# Designing a minibinder for dodecin

The target is dodecin, from Archaea.

Target sequence: MTFVKIIETIGSSPQNWEDAVQNAVEEATQLPIFKSKSKITGVNIKNFDVEVEDNRVTRFLCRVEILLE

Starting binder, 77 residues: DLLSKNKKILKIREFLYDDDDDDDEGYYAYITFTKDGNDVTVKKRYTEKFLKAYNEEHNLDDFFDEIEEIKEYLESQ

Computed backbone of the complex, before any changes:
């Protein structure tokens, strides 16, 4: 049996979803639960979203699951 | 349906997994942190089986202390 830990969070970027994913991962690594020995074994994308203002896309959002060993 | 611009949601899920079976039910801990402005709400859902298994390999007090550390971190953001 193995303990599995998953961090689920939302990343965002004004530029694109790729950057939003990277931002989500970076924010997760700043959490107290993320130790220097922590290892990300995977990132699953749950969904992509955008924010719209004045009929224009202004922000890209992603919900991710970050898998830790 | 609408995106919440004022909330930030962080979920942490822990569970025991066996490579070749489906009997990981009842061994989980789901912790949800919801930040609304400066307020952070913590929702905890875990089973007695998970706590017992966790405490066999780790210090269970550390599990709950870590949840409080995350809450305080989010409050400081």
């Amino acid at each position: 049996m193995t303990f599995v830990k998953i961090i689920e969070t939302i990343g965002s970027s004004p530029q694109n979803w790729e950057d939003a994913v990277q931002n989500a991962v970076e924010e997760a690594t700043q959490l107290p639960i993320f130790k220097s020995k922590s290892k990300i074994t995977g990132v699953n994308i749950k969904n992509f979203d955008v924010e719209v203002e004045d009929n224009r896309v202004t922000r890209f959002l992603c919900r991710v699951e970050i898998l830790l060993e | 349906d609408l995106l919440s611009k004022n909330k930030k949601i962080l979920k942490i899920r822990e569970f025991l997994y066996d490579d070749d079976d489906d009997d990981d039910e009842g061994y989980y801990a789901y912790i949800t942190f919801t930040k609304d402005g400066n307020d952070v709400t913590v929702k905890k859902r875990y089973t007695e089986k998970f706590l017992k298994a966790y405490n066999e390999e780790h210090n269970l007090d550390d599990f709950f202390d870590e949840i409080e550390e995350i809450k305080e971190y989010l409050e400081s953001q």

Nothing here has been measured: all structures and binding effects are computed predictions.

## Trial 1

In the binder, do aspartate in place of Leu3 and Glu57, tyrosine in place of Arg13 and tryptophan in place of Glu69 help or hurt?

Neither, as predicted, so the starting design remains the reference, the best so far. Tyr13, on the binder's first strand, keeps the backbone hydrogen bond to target Ile6 but cannot form arginine's salt bridge to target Glu65. Asp3 gives up target Asp49 and Leu61, Asp57 only grazes target Phe3, and Trp69 still meets target Pro32. The lost contacts seem dispensable or compensated here.

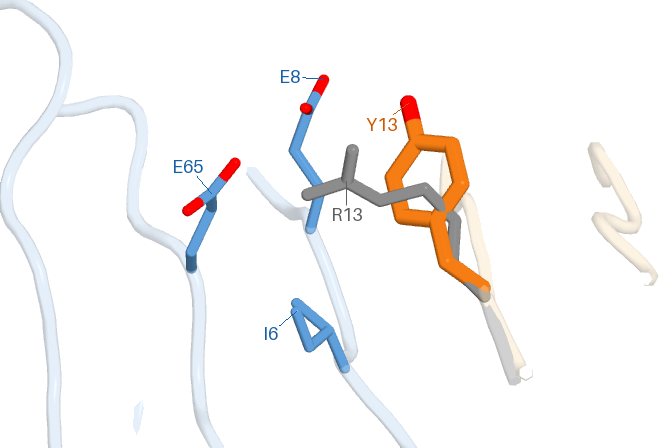
Tyrosine (orange) in place of binder Arg13 (gray), with target Ile6, Glu8 and Glu65 (blue). Throughout, dashed lines are the polar contacts of just the one model drawn; the text goes by what most predictions agree on, which may be fewer bonds.

## Trial 2

Is a variant with alanine in place of Leu3 and Leu10, tyrosine in place of Phe50 and aspartate in place of Glu66 worth pursuing?

No, predicted binding is far worse, with no reliable placement on the target. In the reference, Leu10 covers target Leu31, Phe50 meets target Phe3, and Glu66 pairs with target Lys35. Shorter side chains may fall short of their partners.

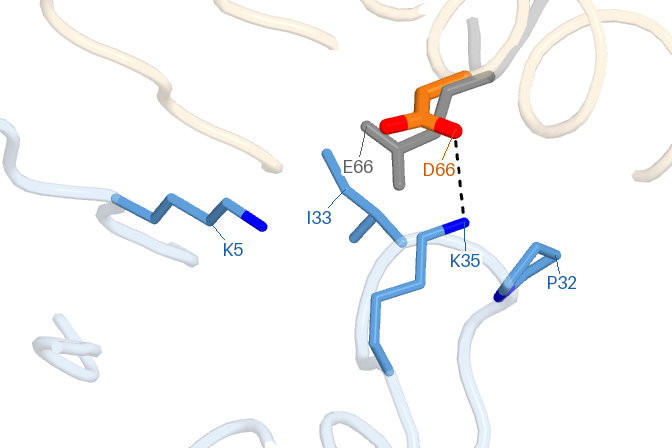
Aspartate in place of binder Glu66, with target Pro32, Ile33 and Lys35.

## Trial 3

Is binding lost with histidine in place of Arg13 and Phe50, tyrosine in place of Leu16 and glutamine in place of Tyr73?

Yes, predicted binding falls steeply, and the complex becomes uncertain. In the reference, Phe50 on the first helix and Leu16 contact target Phe3, while Tyr73 on the second helix spans target Gln30, Leu31 and Pro32. More polar replacements plausibly suit these largely hydrophobic patches poorly.

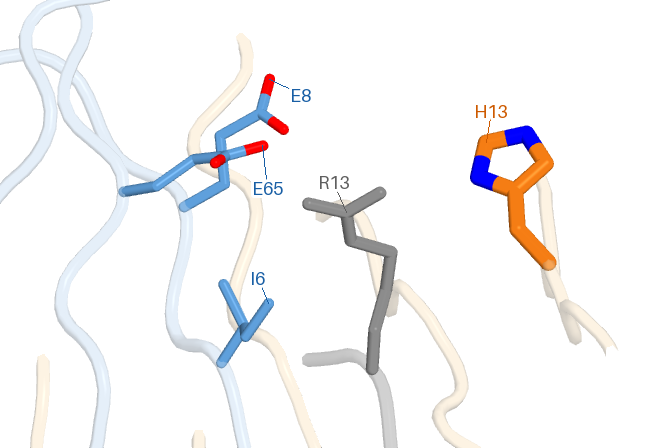
Histidine in place of binder Arg13, overlaid on the reference pose, with target Ile6, Glu8 and Glu65.

## Trial 4

By your best estimate, do isoleucine in place of Tyr17, tyrosine in place of His58 and leucine in place of Glu66 strengthen, weaken or preserve binding?

They strengthen it, by this estimate, and the variant becomes the reference. Leu66 forfeits the salt bridge to target Lys35 but lies against target Pro32 and Ile33, nonpolar partners that may favor it. Tyr58 offers target Phe3 a larger ring, and Ile17 retains the contacts with target Thr2 and Val4. No single change can claim the gain.

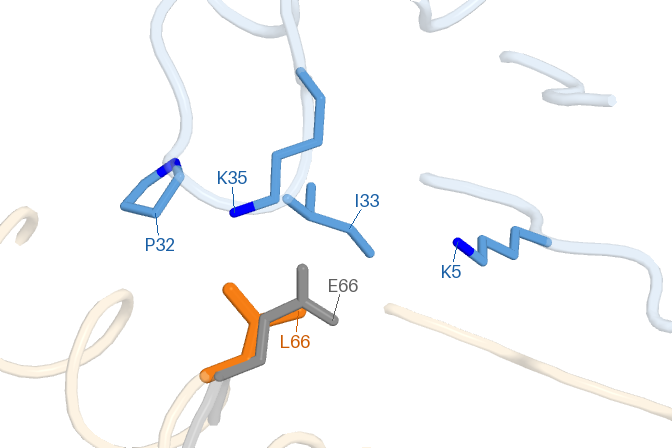
Leucine in place of binder Glu66, with target Pro32, Ile33 and Lys35.

## Trial 5

Do glutamine in place of Ile9, tyrosine in place of Lys11, valine in place of Ile17 and arginine in place of Ile70 help or hurt?

They hurt badly in the prediction, which finds no convincing complex. The reference's Lys11 lies against target Glu8, and Ile70 against target Pro32. Removing a positive charge near the glutamate and adding one beside the proline could both be costly.

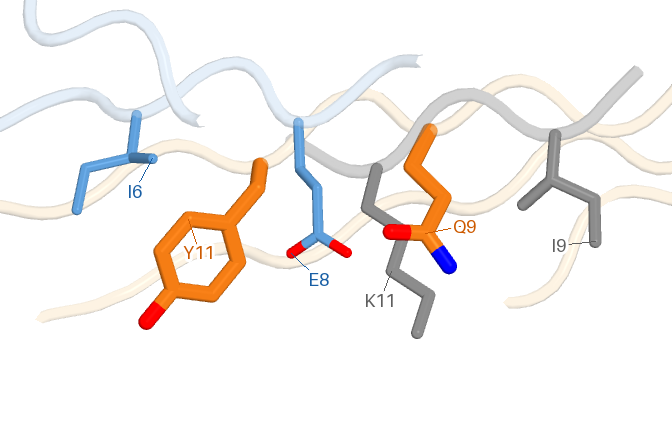
Tyrosine and glutamine in place of binder Lys11 and Ile9, respectively, overlaid on the reference pose, with target Ile6 and Glu8.

## Trial 6

Is a variant with tyrosine in place of Ala53, valine in place of Tyr54 and asparagine in place of Tyr73 worth pursuing?

No, it is expected to bind far worse, and its position is unresolved. The changes remove Tyr54's ring from target Phe3 and Tyr73's from target Gln30, Leu31 and Pro32. The new ring at 53, where alanine only brushes target Phe3, apparently cannot compensate.

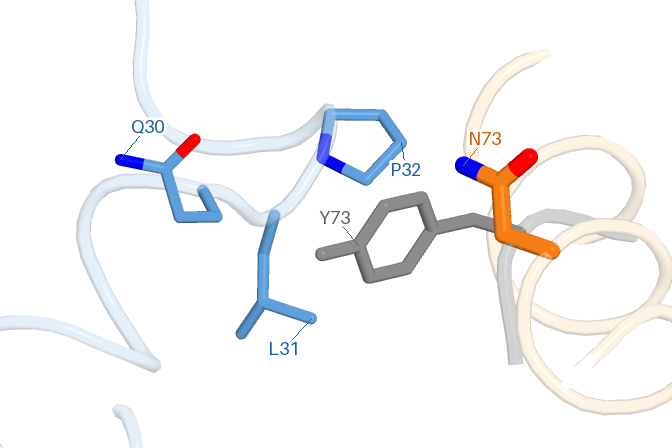
Asparagine in place of binder Tyr73, overlaid on the reference pose, with target Gln30, Leu31 and Pro32.

## Trial 7

Is binding lost with isoleucine in place of Leu10, valine in place of Ile12, glutamine in place of Lys44 and threonine in place of Ile70?

No, predicted binding improves, making this the reference. Where Ile70 touched only target Pro32, Thr70 also reaches target Leu31 and Ile33 and hydrogen-bonds to the latter's backbone. Its methyl and hydroxyl plausibly suit a hydrophobic patch with accessible backbone. Val12 adds target Lys5, Ile10 keeps target Leu31, and Gln44 makes no lasting target contact.

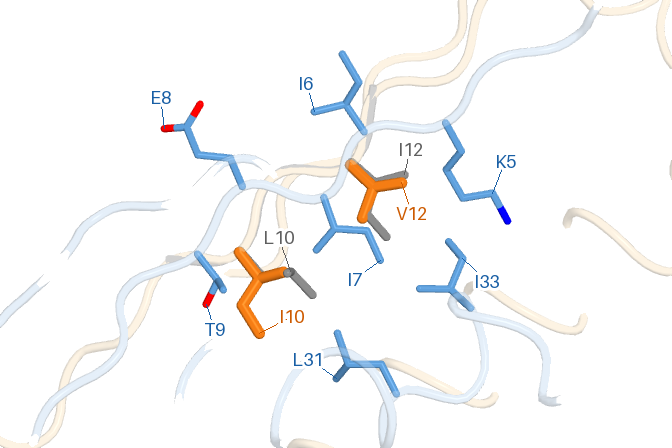
Isoleucine and valine in place of binder Leu10 and Ile12, respectively, with target Lys5, Leu31 and Ile33.

## Trial 8

Would you estimate that phenylalanine in place of Val12, glutamine in place of Glu57, asparagine in place of Ile67 and methionine in place of Thr70 strengthen, weaken or preserve binding?

They weaken it, by this estimate. Phe12 gains target Ile7 and Gln57 settles against target Phe3, while Asn67 loses a faint touch on target Ile33. Met70 keeps threonine's neighbors but not its hydrogen bond, which may outweigh the added packing.

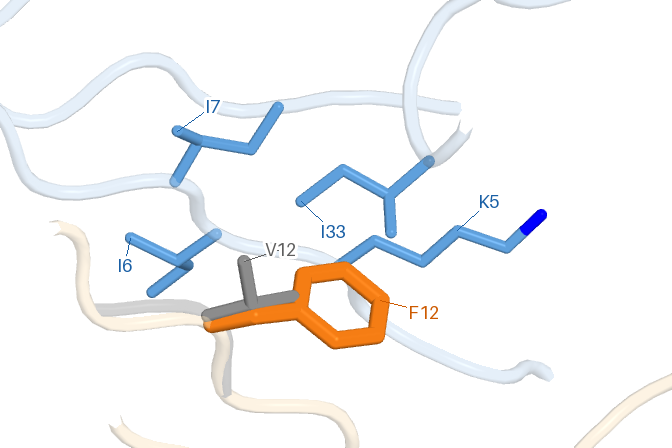
Phenylalanine in place of binder Val12, with target Lys5, Ile7 and Ile33.

## Trial 9

Do isoleucine in place of Val12 and Thr70 and tyrosine in place of Ile17 help or hurt?

They hurt, according to the model. Each restores a starting residue. Ile70 retreats to target Pro32 alone, without the hydrogen bond, while Ile12 loses target Lys5 and Tyr17 loses target Val4. The larger side chains seem to fit less closely.

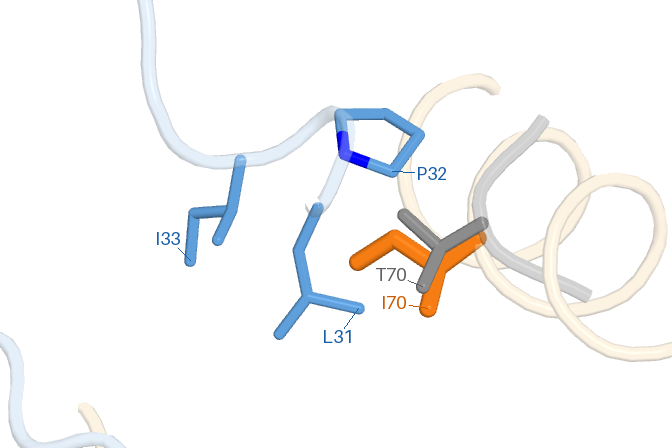
Isoleucine in place of binder Thr70, with target Leu31, Pro32 and Ile33.

## Trial 10

Is a variant with valine in place of Leu16, glycine in place of Asp18, leucine in place of Phe50 and isoleucine in place of Tyr58 worth pursuing?

No, it is predicted to bind worse. Leu50 still meets target Phe3, but Ile58 does not, and neither offers an aromatic ring, a plausible cause. Val16 also loses target Thr2, and Gly18 a faint contact with target Met1.

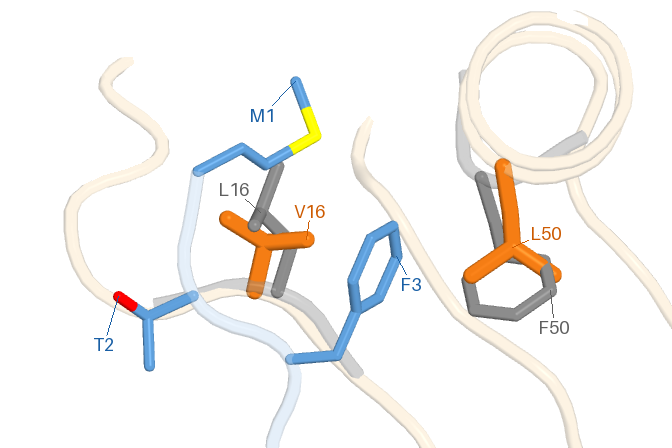
Valine and leucine in place of binder Leu16 and Phe50, respectively, with target Met1, Thr2 and Phe3.

## Trial 11

Is binding lost with histidine in place of Arg13, tyrosine in place of Leu16, methionine in place of Tyr54 and leucine in place of Glu69?

Yes, modelled binding declines. His13 drops the salt bridge to target Glu65, and Tyr16 drops target Thr2. Met54 and Leu69 keep target Phe3 and Pro32, respectively. Since trial 1 tolerates losing that bridge, the missing ring at 54 may also matter.

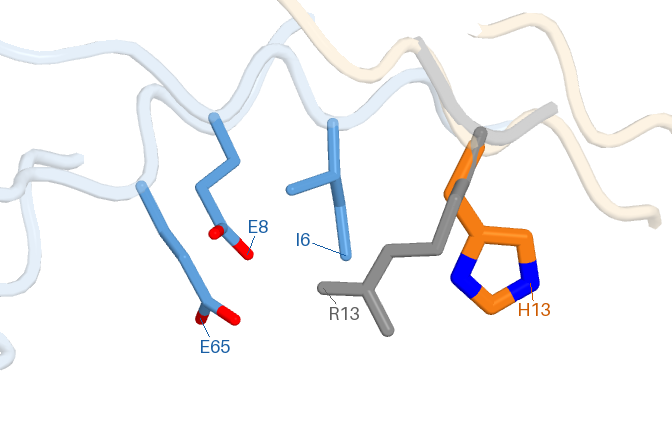
Histidine in place of binder Arg13, with target Ile6, Glu8 and Glu65.

## Trial 12

What is your best estimate for valine in place of Ile9, asparagine in place of Arg13 and arginine in place of Tyr58: stronger, weaker or preserved binding?

Much weaker, by this estimate, with no trustworthy docking. Ile9 is peripheral in the reference, but Arg13 pairs with target Glu65 and Tyr58 rests against target Phe3. Neutral asparagine cannot form that salt bridge, and charged arginine may be a poor neighbor for the ring.

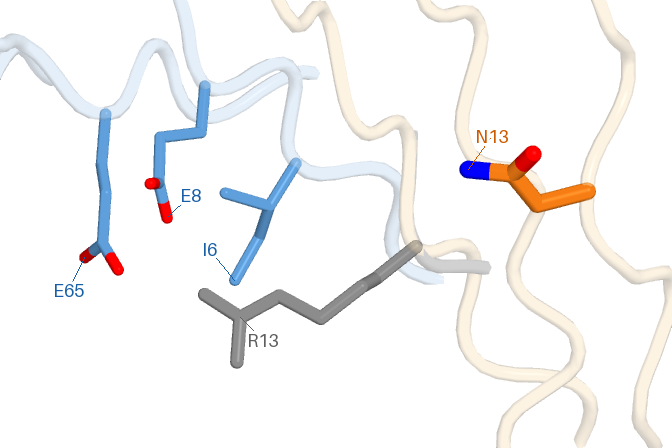
Asparagine in place of binder Arg13, overlaid on the reference pose, with target Ile6, Glu8 and Glu65.

## Trial 13

Do tyrosine in place of Lys8, isoleucine in place of Arg13 and histidine in place of Ile17 help or hurt?

They hurt predicted binding. Tyr8 loses lysine's salt bridge to target Glu27 and hydrogen bond to target Ile10. Ile13 and His17 keep their backbone bonds but lose target Glu65 and Val4, respectively. Strand pairing alone seems unable to make up for these side chains.

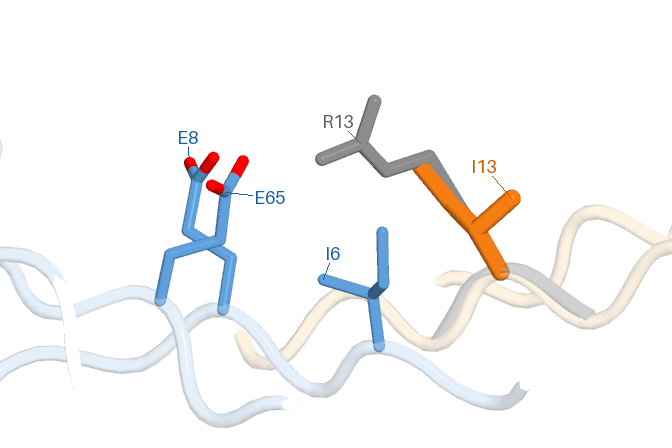
Isoleucine in place of binder Arg13, with target Ile6, Glu8 and Glu65.

## Trial 14

Is a variant with tyrosine in place of Leu3, alanine in place of Leu16 and Glu69, and serine in place of Asn38 worth pursuing?

Yes, it is predicted to bind better and becomes the reference. Ala16 loses target Thr2 but keeps target Met1 and Phe3, and Ala69 keeps target Pro32. Tyr3 skims target Leu61, while Ser38 makes no steady target contact. Binder Tyr27 gains target Met1, but binder Phe15 and Ile17 lose packing, so the contacts do not clearly explain the improvement.

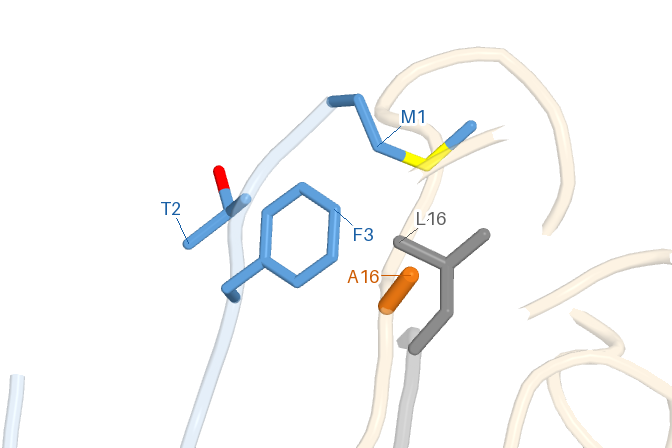
Alanine in place of binder Leu16, with target Met1, Thr2 and Phe3.

## Trial 15

Is binding lost with leucine in place of Ile10, isoleucine in place of Thr70 and serine in place of Tyr73?

Yes, predicted binding drops sharply. Leu10 keeps target Leu31 but loses target Thr9. Ile70 and Ser73 each retain only target Pro32, and the hydrogen bond to target Ile33 disappears. The second helix's thinner coverage of this patch probably contributes.

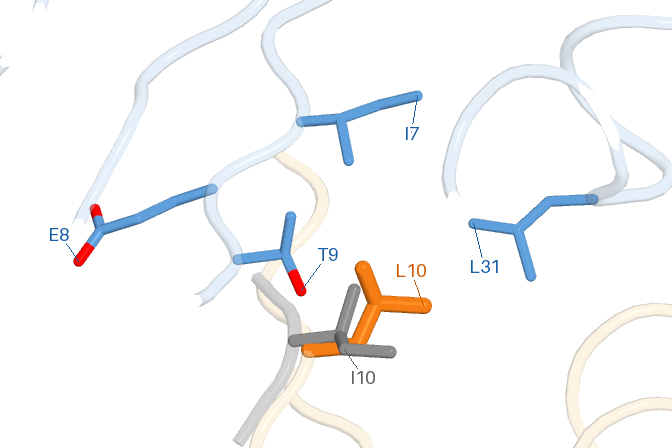
Leucine in place of binder Ile10, with target Thr9 and Leu31.

## Trial 16

By your best estimate, do asparagine in place of Lys11, isoleucine in place of Ala16, histidine in place of Tyr54 and valine in place of Thr70 strengthen, weaken or preserve binding?

They weaken it greatly, by this estimate. Valine resembles threonine without the hydroxyl, and it loses target Leu31 and the hydrogen bond to target Ile33. Asn11 gains a hydrogen bond to target Glu8 but lacks lysine's charge. Ile16 and His54 keep their partners, so the blame remains uncertain.

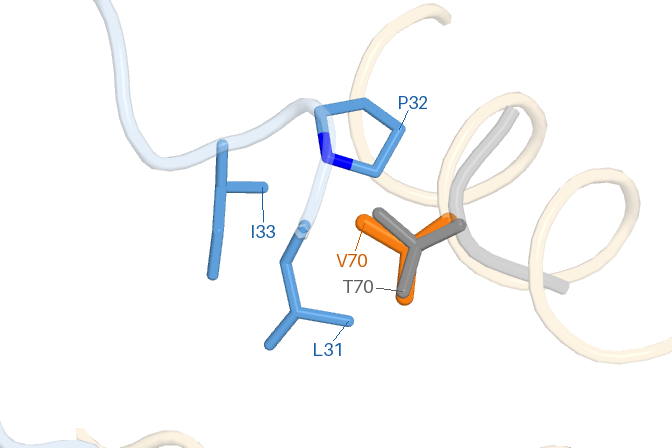
Valine in place of binder Thr70, with target Leu31, Pro32 and Ile33.

## Trial 17

Do histidine in place of Ile9, leucine in place of Ile31, tryptophan in place of Phe50 and isoleucine in place of Leu66 help or hurt?

The model says they hurt. Ile66 shifts from target Lys35 to target Ile33, which binder Phe33 no longer contacts. Trp50 still meets target Phe3, and His9 and Leu31 make only glancing contact. These modest shifts offer no clear explanation.

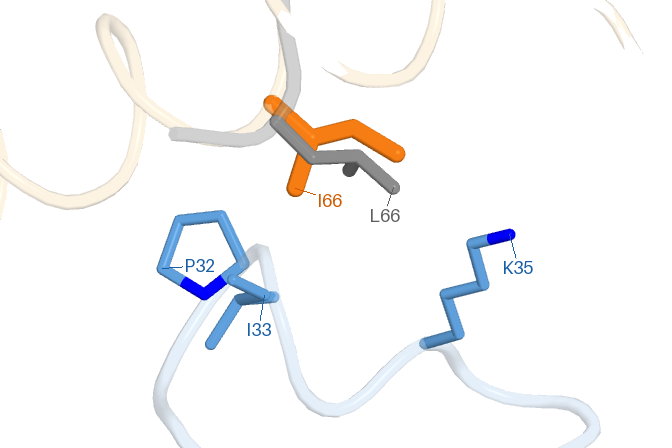
Isoleucine in place of binder Leu66, with target Pro32, Ile33 and Lys35.

## Trial 18

Is a variant with phenylalanine in place of Tyr3, leucine in place of Tyr54 and methionine in place of Tyr73 worth pursuing?

No, computed binding is far worse, with no dependable arrangement. The reference's Tyr3 is marginal, whereas Tyr54 meets target Phe3 and Tyr73 covers target Gln30 through Pro32. Both of their replacements are hydrophobic, suggesting that ring shape or the hydroxyl matters too.

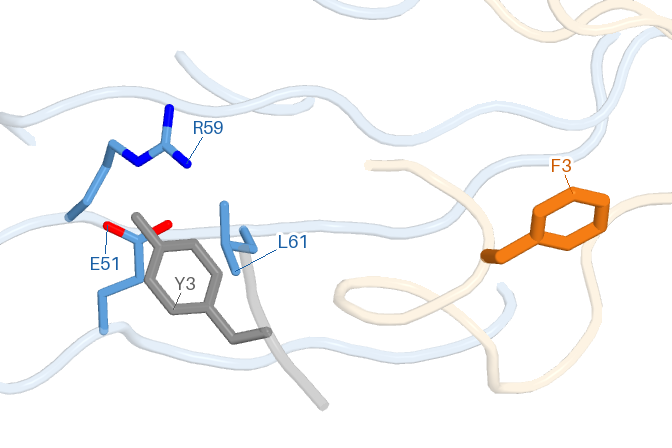
Phenylalanine in place of binder Tyr3, overlaid on the reference pose, with target Glu51, Arg59 and Leu61.

## Trial 19

Is binding lost with tryptophan in place of Phe15, valine in place of Asp18, glutamine in place of Asp19 and serine in place of Thr70?

Yes, predicted binding falls heavily, and the binder cannot be placed reliably. In the reference, Phe15 pairs with target Val4's backbone, and the aspartates lie near target Met1 and Thr2. Tryptophan might crowd the paired strands, while serine keeps threonine's hydroxyl but lacks its methyl for packing.

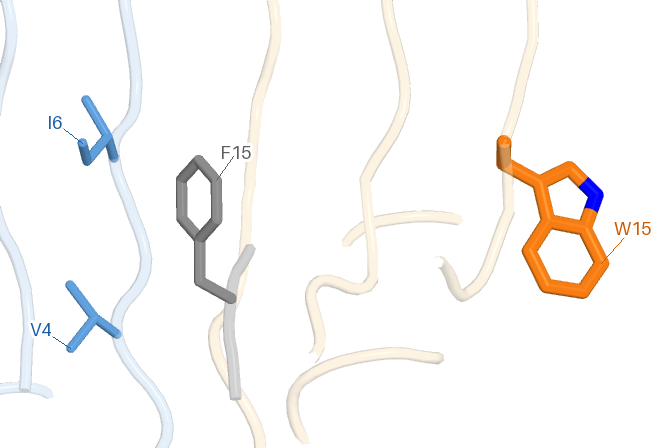
Tryptophan in place of binder Phe15, overlaid on the reference pose, with target Val4 and Ile6.

## The best design and what dodecin favors

The best design comes from trial 14 and carries forward the changes of trials 4 and 7. It is predicted to bind far better than the start, with a confidently modelled interface.

Final sequence: DLYSKNKKIIKVREFAIDDDDDDDEGYYAYITFTKDGSDVTVKQRYTEKFLKAYNEEYNLDDFFDLIEATKEYLESQ

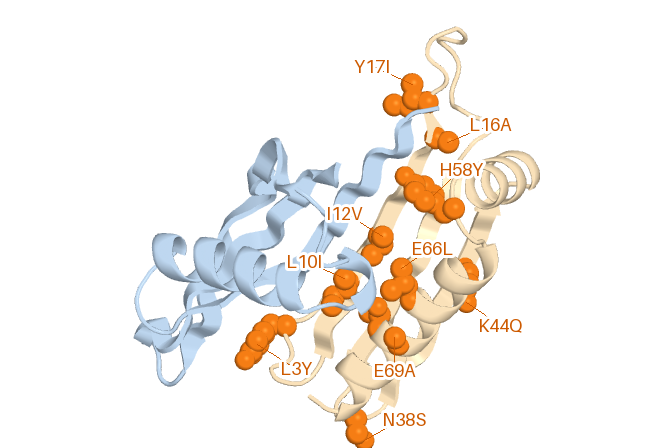
The final complex, with the target pale blue, the binder pale orange and side chains that differ from the start as orange spheres.

Because changes come in groups, each preference is an inference. The predictions favor a binder strand whose residues 11, 13, 15 and 17 pair with the backbone of target Glu8, Ile6, Val4 and Thr2. They favor positive side chains at binder positions 8, 11 and 13, facing target Glu27, Glu8 and Glu65, although one variant tolerates tyrosine at 13. Compact nonpolar residues suit the strand elsewhere: Ile10, Val12, Ala16 and Ile17.

Around target Phe3, the predictions favor the aromatic rings of binder Phe50, Tyr54 and Tyr58. Along target Gln30 to Lys35, they favor binder Leu66, Ala69, Tyr73 and Thr70, which combines packing with a backbone hydrogen bond.

They disfavor stripping rings from around target Phe3, exchanging binder Thr70 for a purely nonpolar residue, serine or arginine, and especially replacing binder Tyr73, since every variant without it is predicted to bind far worse.